# A nanobody against a bacterial DUF1818 protein

The surface covered by this nanobody consisted of one face of a helix and the edge of a neighbouring β-sheet, with exposed hydrophobic side chains between them and several glutamates around the rim. It belonged to a bacterial DUF1818 domain-containing protein. All structures and binding outcomes described here were computed, and none was measured.

Target sequence: MERLIKSGVGWRIGWNPHAAEYKGLIGTDDWAIELTEAELNEFCRLLAQLADTMKQLTAELMDEEKIACEAESDLLWMEVEGYPHEYSLRFILNTGRCAEGKWNASAIPGLLQAARMLKVF

Starting nanobody: QVQLVESGGGSVQAGGSLRLSCAASGRISSGYGFAWFRQAPGKERENVAVIDGVDRIKYYAESVKGRFTISRDNAKNTVYLQMNSLKPEDTAVYYCAAANLGDKIGVAESYFDYWGQGTQVTVSS

Structure prediction before any mutation:
Amino acid sequence: MERLIKSGVGWRIGWNPHAAEYKGLIGTDDWAIELTEAELNEFCRLLAQLADTMKQLTAELMDEEKIACEAESDLLWMEVEGYPHEYSLRFILNTGRCAEGKWNASAIPGLLQAARMLKVF
Amino acid sequence: QVQLVESGGGSVQAGGSLRLSCAASGRISSGYGFAWFRQAPGKERENVAVIDGVDRIKYYAESVKGRFTISRDNAKNTVYLQMNSLKPEDTAVYYCAAANLGDKIGVAESYFDYWGQGTQVTVSS
């Protein structure tokens, strides 16, 4: 597979199978962070888990209720915050690089769709 | 067949901290998740925090996000609620609840099969 970058307003996600170590890329219009394959896989996995959780909570919560959900693995910590149908995303790498990033709620639908389609597992 | 006993409640001044514990006993299978609910005088009981059955996802109500942390010690079958930066509006009876949630989050009272008797938290100004 050749290099792939998907993007939208406020988000980007990419995969370069030919990179030696940092095959993954995530970011926004203004910044990007390189990730190892394992880090990108965990980013996509945790994002999907949190998105599924927020979708479940849509049926349980009042329309005006703001919430936060978080998930963590050995490689990164991730949090979604806002309404179950409209929320921002934040992450922090737990590795020695100590990078972190945040996406506005408007970026999440596109980022989530792209992350699911990368299938980097 | 699951029993829950809360402890750690008490009185504290605003800005202070308390840690609640919930000791679970009985037939605790894998997949049991835990929650803290609270009920202030004259109000409906509300969900405060949930930790799923596999300890991967945590939920917080906005009113406590950033101040409260739910955690569990699976070896001790004990769930904790660390409560920091306490405010008078946090005054309530706090209840521990449990259900077989697996990797899902449930927040409504109807999802929870087992309940403790509650512990009082009073935050004075």
């Amino acid at each position: 597979m050749e290099r792939l970058i998907k993007s939208g307003v406020g988000w980007r996600i990419g995969w370069n199978p030919h990179a030696a170590e940092y095959k993954g890329l995530i970011g926004t219009d203004d910044w990007a962070i390189e990730l190892t394959e394992a880090e990108l896989n965990e980013f996509c996995r945790l994002l999907a888990q949190l998105a599924d959780t927020m979708k479940q909570l849509t049926a349980e919560l009042m329309d005006e209720e703001k919430i936060a959900c978080e998930a963590e693995s050995d490689l990164l910590w991730m949090e979604v915050e806002g309404y179950p149908h409209e929320y921002s995303l934040r992450f922090i790498l737990n590795t020695g690089r100590c990078a972190e990033g945040k996406w506005n709620a408007s970026a999440i639908p596109g980022l989530l769709q792209a992350a699911r389609m990368l299938k980097v597992f | 067949q699951v029993q829950l006993v809360e402890s750690g409640g008490g009185s504290v001044q605003a800005g202070g901290s308390l840690r609640l514990s919930c000791a679970a006993s009985g037939r605790i299978s894998s997949g049991y998740g835990f929650a803290w609910f609270r009920q202030a005088p004259g109000k409906e009981r509300e969900n405060v925090a949930v930790i799923d059955g596999v300890d991967r996802i945590k939920y917080y109500a906005e009113s406590v996000k950033g101040r409260f942390t739910i955690s569990r010690d699976n070896a001790k079958n004990t769930v904790y609620l660390q409560m920091n930066s306490l405010k008078p509006e946090d005054t309530a009876v706090y209840y521990c609840a449990a259900a077989n949630l697996g990797d899902k989050i449930g927040v409504a009272e109807s999802y929870f099969d087992y309940w403790g008797q509650g512990t009082q938290v009073t935050v004075s100004s």

Residues are numbered sequentially along each chain, without an antibody numbering scheme. In the starting model, the binder's Lys58, Tyr60 and Glu62, in and just after CDR2, made backbone hydrogen bonds with the target's Glu70, Ala68 and Lys66, as paired strands do. The binder's Lys65 formed salt bridges with the target's Glu79 and Glu81, while CDR3 lay against the helix from Thr53 to Glu60.

Each round edited the best design so far and was compared with it.

## The helix face and the strand beside it

Round 1 made the CDR3 edit Ile105Val, and predicted binding stayed about the same. Like isoleucine, valine rested on the target's Thr53, and its backbone gained a hydrogen bond to the target's Gln56. The methyl group that was removed apparently contributed little. Ile105 stayed.

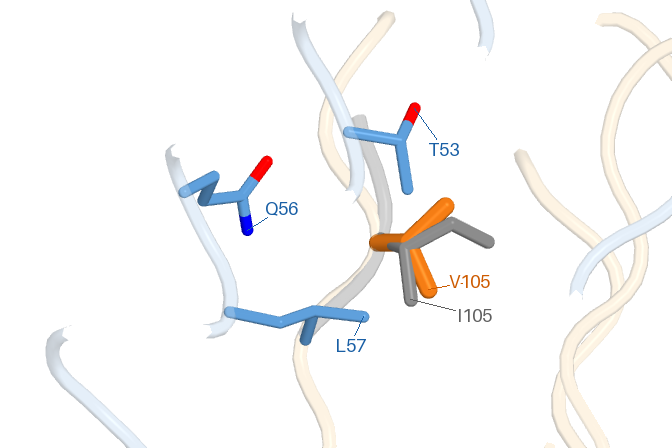
Ile105Val beside the target's Thr53, Gln56 and Leu57, with the old side chain gray, the new one orange and target residues blue. Only one of the repeated predictions is pictured each time, with dashes for its possible hydrogen bonds; only those that persist from model to model count as bonds in the text.

Round 2 tried Tyr59Trp in CDR2, which was predicted to bind far more weakly. Tyrosine had bridged the target's helix and strand, touching Leu57, Ile67 and Cys69, whereas tryptophan reached only Cys69. The binder's Glu62 also lost its backbone bond to the target's Lys66, and its Val107 no longer packed against the target's Glu60. The larger ring probably fitted poorly and disturbed its neighbours, and it was rejected.

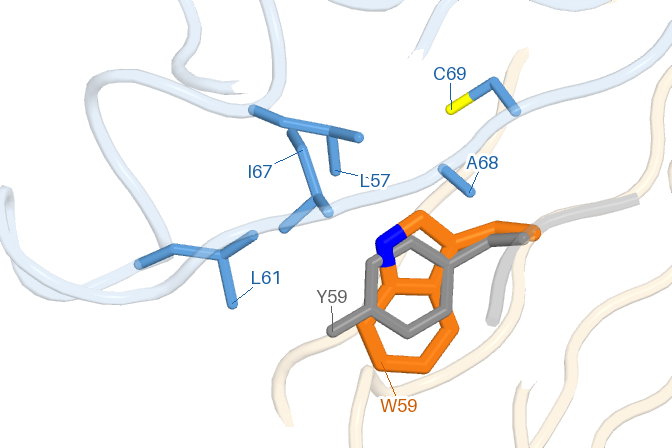
Tyr59Trp near the target's Leu57, Ile67 and Cys69.

In round 3, Lys104Tyr in CDR3 left predicted binding essentially unchanged. Tyrosine kept lysine's contact with the target's Gln56 and extended to its Glu60, packing there and forming a hydrogen bond. The binder's Ile57 also settled against the target's Leu50. However, the binder's Val107 lost its packing and backbone bond with Glu60, so gains and losses may have cancelled. Lys104 was retained.

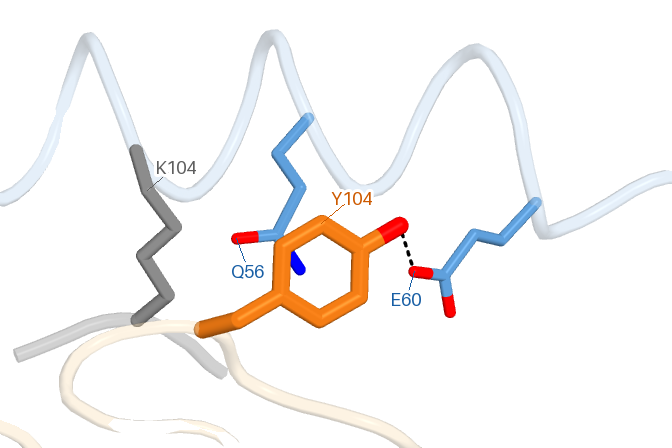
Lys104Tyr with the target's Gln56 and Glu60.

Round 4 introduced Tyr59Gln, and the variant was predicted to bind much more weakly. It could not be placed reliably on the target, so its contacts are unknown. A long, flexible side chain with a polar tip was plausibly a poor substitute for a ring lying on the target's nonpolar Leu57, Ile67 and Cys69. The edit was dropped.

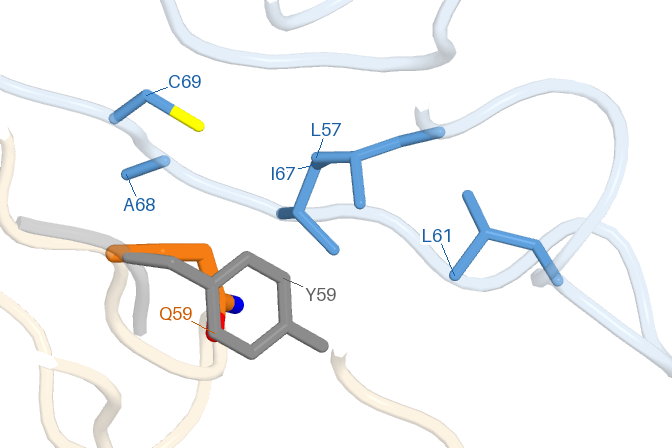
Tyr59Gln shown with the target's Leu57, Ile67 and Cys69.

With Ile105Met in round 5, the nanobody was predicted to bind more tightly. Methionine kept the contact with the target's Thr53, added packing against its Leu57, and made a backbone hydrogen bond to its Gln56. Valine had made that same bond without benefit, so the likelier explanation was the longer, unbranched side chain reaching the leucine. This became the best design so far.

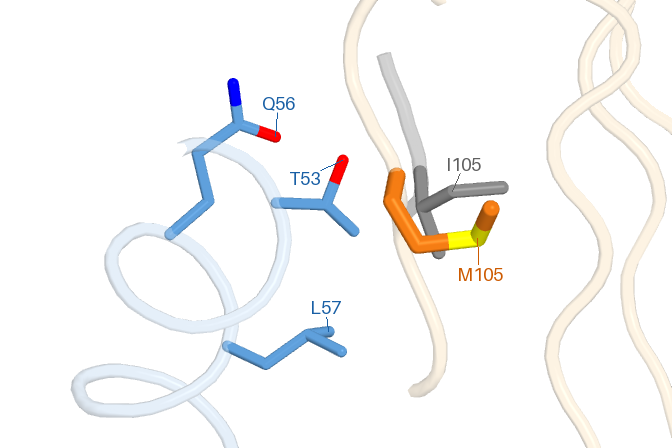
Ile105Met beside the target's Thr53, Gln56 and Leu57.

Round 6 added Tyr59Thr, and tighter binding was predicted. Threonine touched the target's Ile67 and Cys69 but gave up Leu57, a loss that does not itself explain a gain. Short, β-branched residues suit strands, so threonine may have supported the backbone pairing on either side while the binder's Met105 covered Leu57. Thr59 was carried forward with Met105.

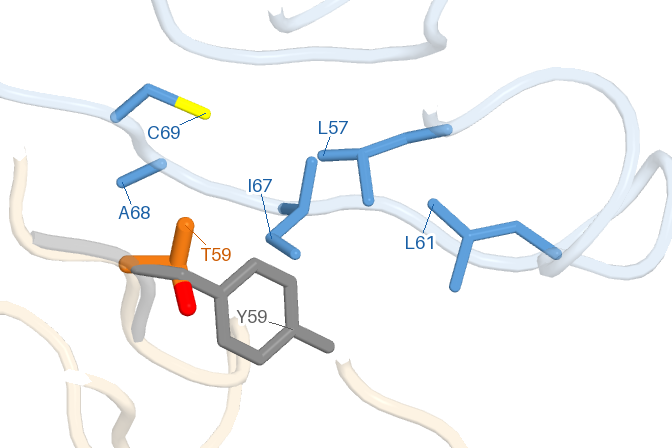
Tyr59Thr near the target's Leu57, Ile67 and Cys69.

## Along the CDR2 and CDR3 loops

Round 7 combined Lys58Thr in CDR2 with Ala108Tyr in CDR3, and the pair was predicted to bind far more weakly. No dependable model of the complex emerged. Previously, Lys58 had packed against the target's Glu70 and paired with its backbone, while the backbone of Ala108 had bonded to the target's Glu60. Removing a positive charge beside a glutamate could have hurt, as could crowding the helix with a ring, but the effects could not be separated. Neither edit was kept.

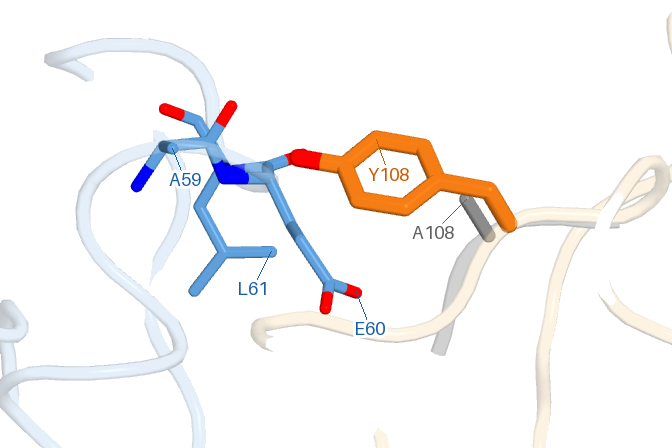
Ala108Tyr, laid onto the earlier design's pose, with the target's Ala59, Glu60 and Leu61.

Ile57Val, the CDR2 edit of round 8, was predicted to bind more weakly. Isoleucine had only grazed the target's Gln49, Leu50, Thr53, Glu70 and Ala71, while valine packed against Gln49 and Leu50. These contacts do not account for the decline, though the smaller side chain may have filled the space between helix and strand less well. Ile57 remained.

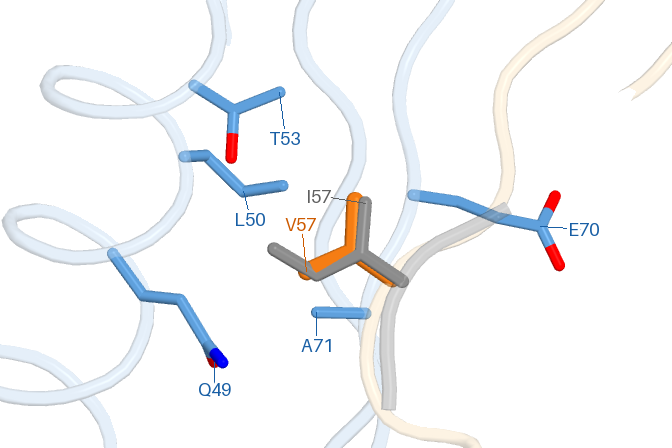
Ile57Val among the target's Gln49, Leu50, Thr53, Glu70 and Ala71.

Round 9 tested Asp103Asn in CDR3, with no real change in predicted binding. Aspartate had made no consistent contact with the target, and asparagine only brushed its Gln56. Removing a negative charge can help against an acidic surface, but this one was probably too peripheral to matter. The edit was not adopted.

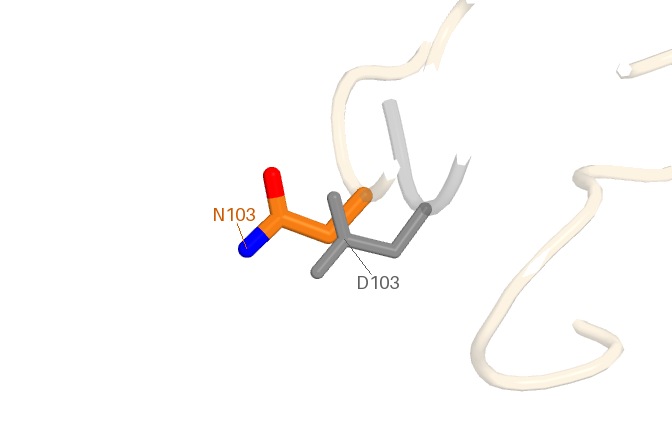
Asp103Asn, with no target residue close enough to be drawn.

After Tyr111Phe in round 10, also in CDR3, the nanobody was predicted to bind about as tightly as before. The ring still lay against the target's Glu60, but without a hydroxyl it lost its hydrogen bond to that residue. An exposed hydrogen bond competes with water and often adds little, which may have been the case here. Tyr111 stayed.

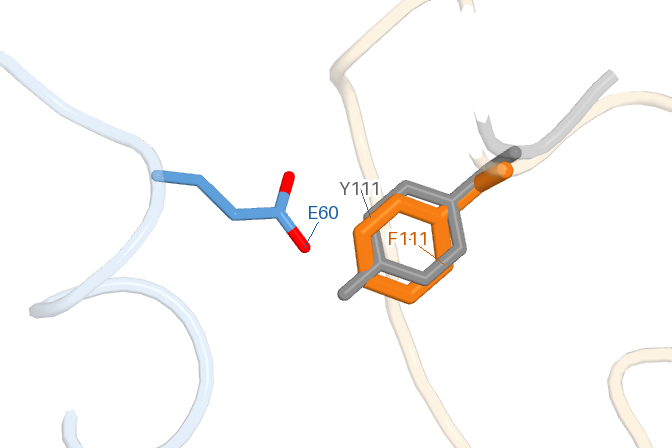
Tyr111Phe beside the target's Glu60.

Round 11 made Arg56Gly in CDR2, and much weaker binding was predicted. Arginine had sat near the target's Arg45, so removing it might have relieved a repulsion, yet the variant found no convincing position on the target. Glycine's flexibility may have loosened the loop leading into the paired strand. Arg56 was retained.

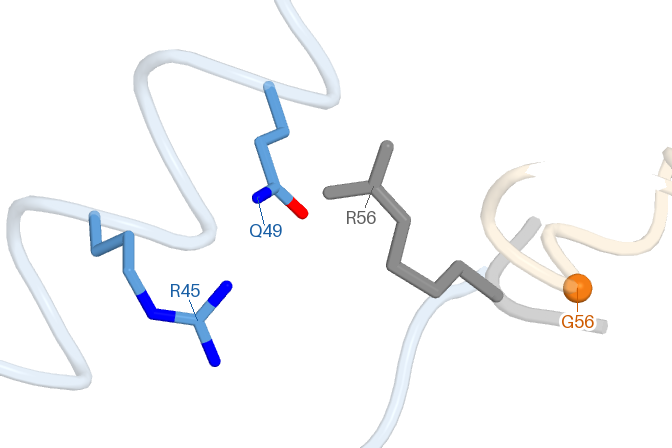
Arg56Gly, laid onto the earlier design's pose, with the target's Arg45 and Gln49.

In round 12, Thr59Lys was predicted to bind far more weakly and was discarded. Lysine touched the target's Ile67 and Cys69 just as threonine had, so the contacts alone offered no explanation. Holding a charged group against a nonpolar patch was a likely cost. With the earlier variants, this suggested that position 59 accepted compact threonine or a flat tyrosine ring, but neither a larger ring nor a long side chain with a polar end.

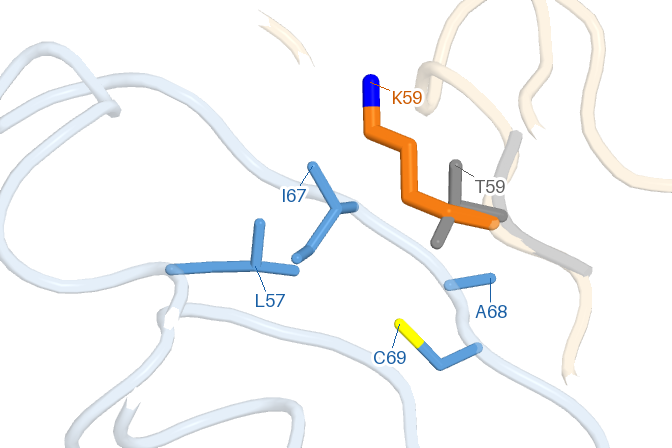
Thr59Lys with the target's Leu57, Ile67, Ala68 and Cys69.

## Around the target's Glu60 and back to CDR2

Round 13 paired the CDR3 edits Gly106Arg and Ala108Ser, which together were predicted to bind more tightly. Glycine had scarcely reached the target's Glu60, whereas arginine packed against it and formed a salt bridge. Serine kept alanine's backbone bond to Glu60 and added a side-chain hydrogen bond. The binder's Ile57 also gained packing against the target's Gln49. A positive charge and a hydroxyl both suit a carboxylate, but neither edit could be credited alone. Both entered the best design so far.

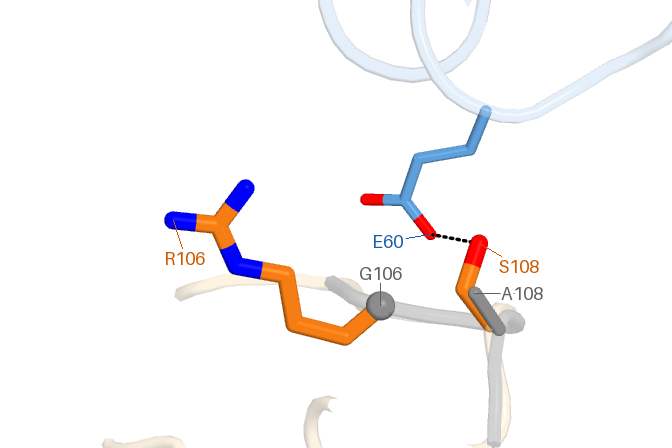
Gly106Arg and Ala108Ser around the target's Glu60.

For Arg106His in round 14, predicted binding hardly moved. Histidine still packed against the target's Glu60, with a hydrogen bond replacing the salt bridge. The binder's Val107 lost its packing on that glutamate, and its Ser108 lost the side-chain bond. A full positive charge therefore seemed unnecessary at position 106. Arg106 stayed.

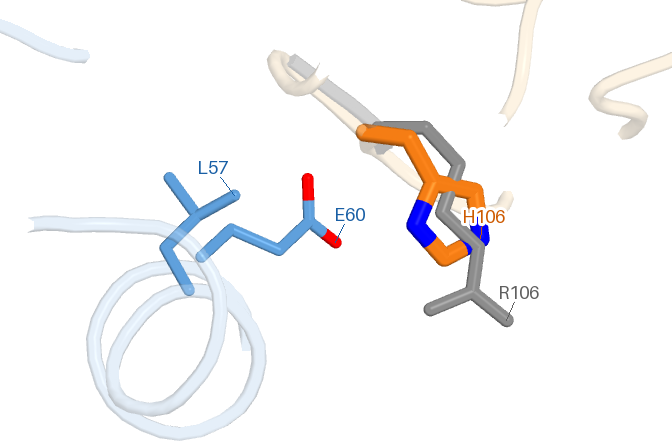
Arg106His near the target's Leu57 and Glu60.

Round 15 tried Ser108Asn, which was predicted to bind neither more tightly nor more weakly. Asparagine preserved the backbone bond to the target's Glu60 and packed against it, but lacked serine's side-chain hydrogen bond. That bond appeared to be replaceable, and Ser108 was left in place.

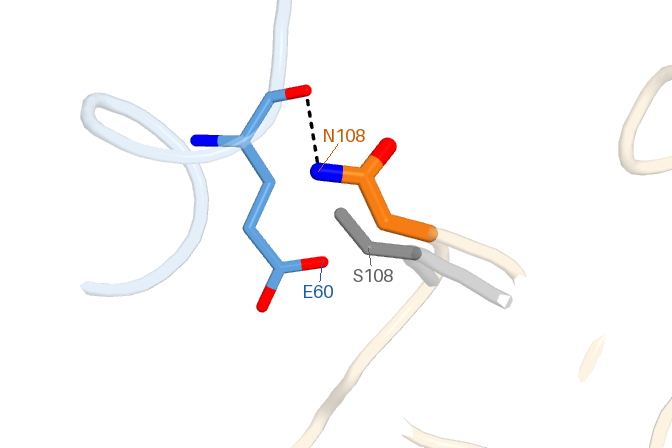
Ser108Asn beside the target's Glu60.

Round 16 brought together Ile57Tyr and Ser108Asp, and the result was predicted to bind much more weakly. Isoleucine had by then been packing on the target's Gln49 and Thr53, but tyrosine lay against the target's Ala71 instead. Aspartate kept the backbone bond to the target's Glu60 and packed against it, but lost serine's side-chain bond and put one negative charge beside another. The binder's Arg56 gained a backbone bond with the target's Glu72, and its Glu62 came against the target's Glu81. Lost helix packing, charge repulsion or both may have been responsible. Neither edit was carried forward.

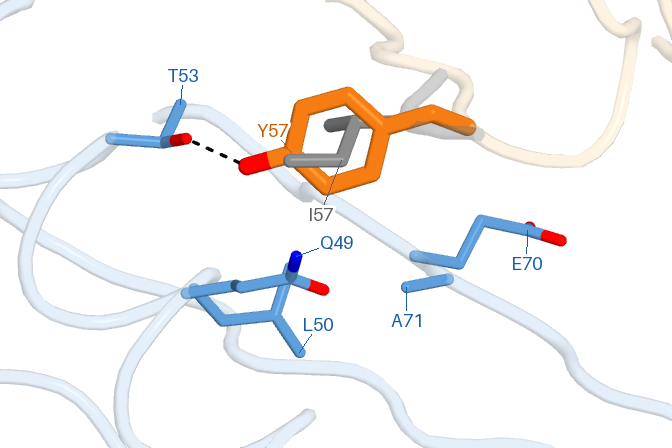
Ile57Tyr among the target's Gln49, Leu50, Thr53, Glu70 and Ala71.

## The whole interface

The best design overall came from round 13 and carried Tyr59Thr, Ile105Met, Gly106Arg and Ala108Ser. It was predicted to bind far more tightly than the starting nanobody, and its interface was modelled with confidence.

Final nanobody: QVQLVESGGGSVQAGGSLRLSCAASGRISSGYGFAWFRQAPGKERENVAVIDGVDRIKTYAESVKGRFTISRDNAKNTVYLQMNSLKPEDTAVYYCAAANLGDKMRVSESYFDYWGQGTQVTVSS

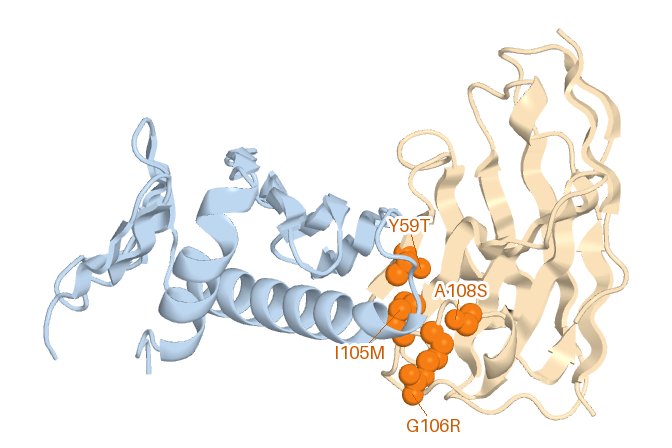
The final complex, with the target pale blue, the binder pale orange and the side chains that differ from the start as orange spheres.

Along the target's sheet, the predictions favored a binder that paired its backbone with Glu70 and Ala68, here through Lys58 and Tyr60, and offered a positive charge to Glu79 and Glu81, here through Lys65. These features persisted from the start, although none was tested alone. Binder position 59, facing the target's Ile67 and Cys69, did best with compact threonine.

On the helix, the predictions favored nonpolar side chains of suitable reach: isoleucine at binder position 57 against the target's Gln49 and Thr53, and methionine at 105 extending to the target's Leu57, which the binder's Val107 also covered. The target's Glu60 was well served by backbone bonds from binder positions 107 and 108, with arginine or histidine at 106 and a small, neutral polar residue at 108. The edits tried at binder positions 103, 104 and 111 made little difference.

The predictions argued against tryptophan, glutamine or lysine at binder position 59, valine at 57 and glycine at 56. Threonine at 58 with tyrosine at 108, and tyrosine at 57 with aspartate at 108, were also disfavored, though only as pairs.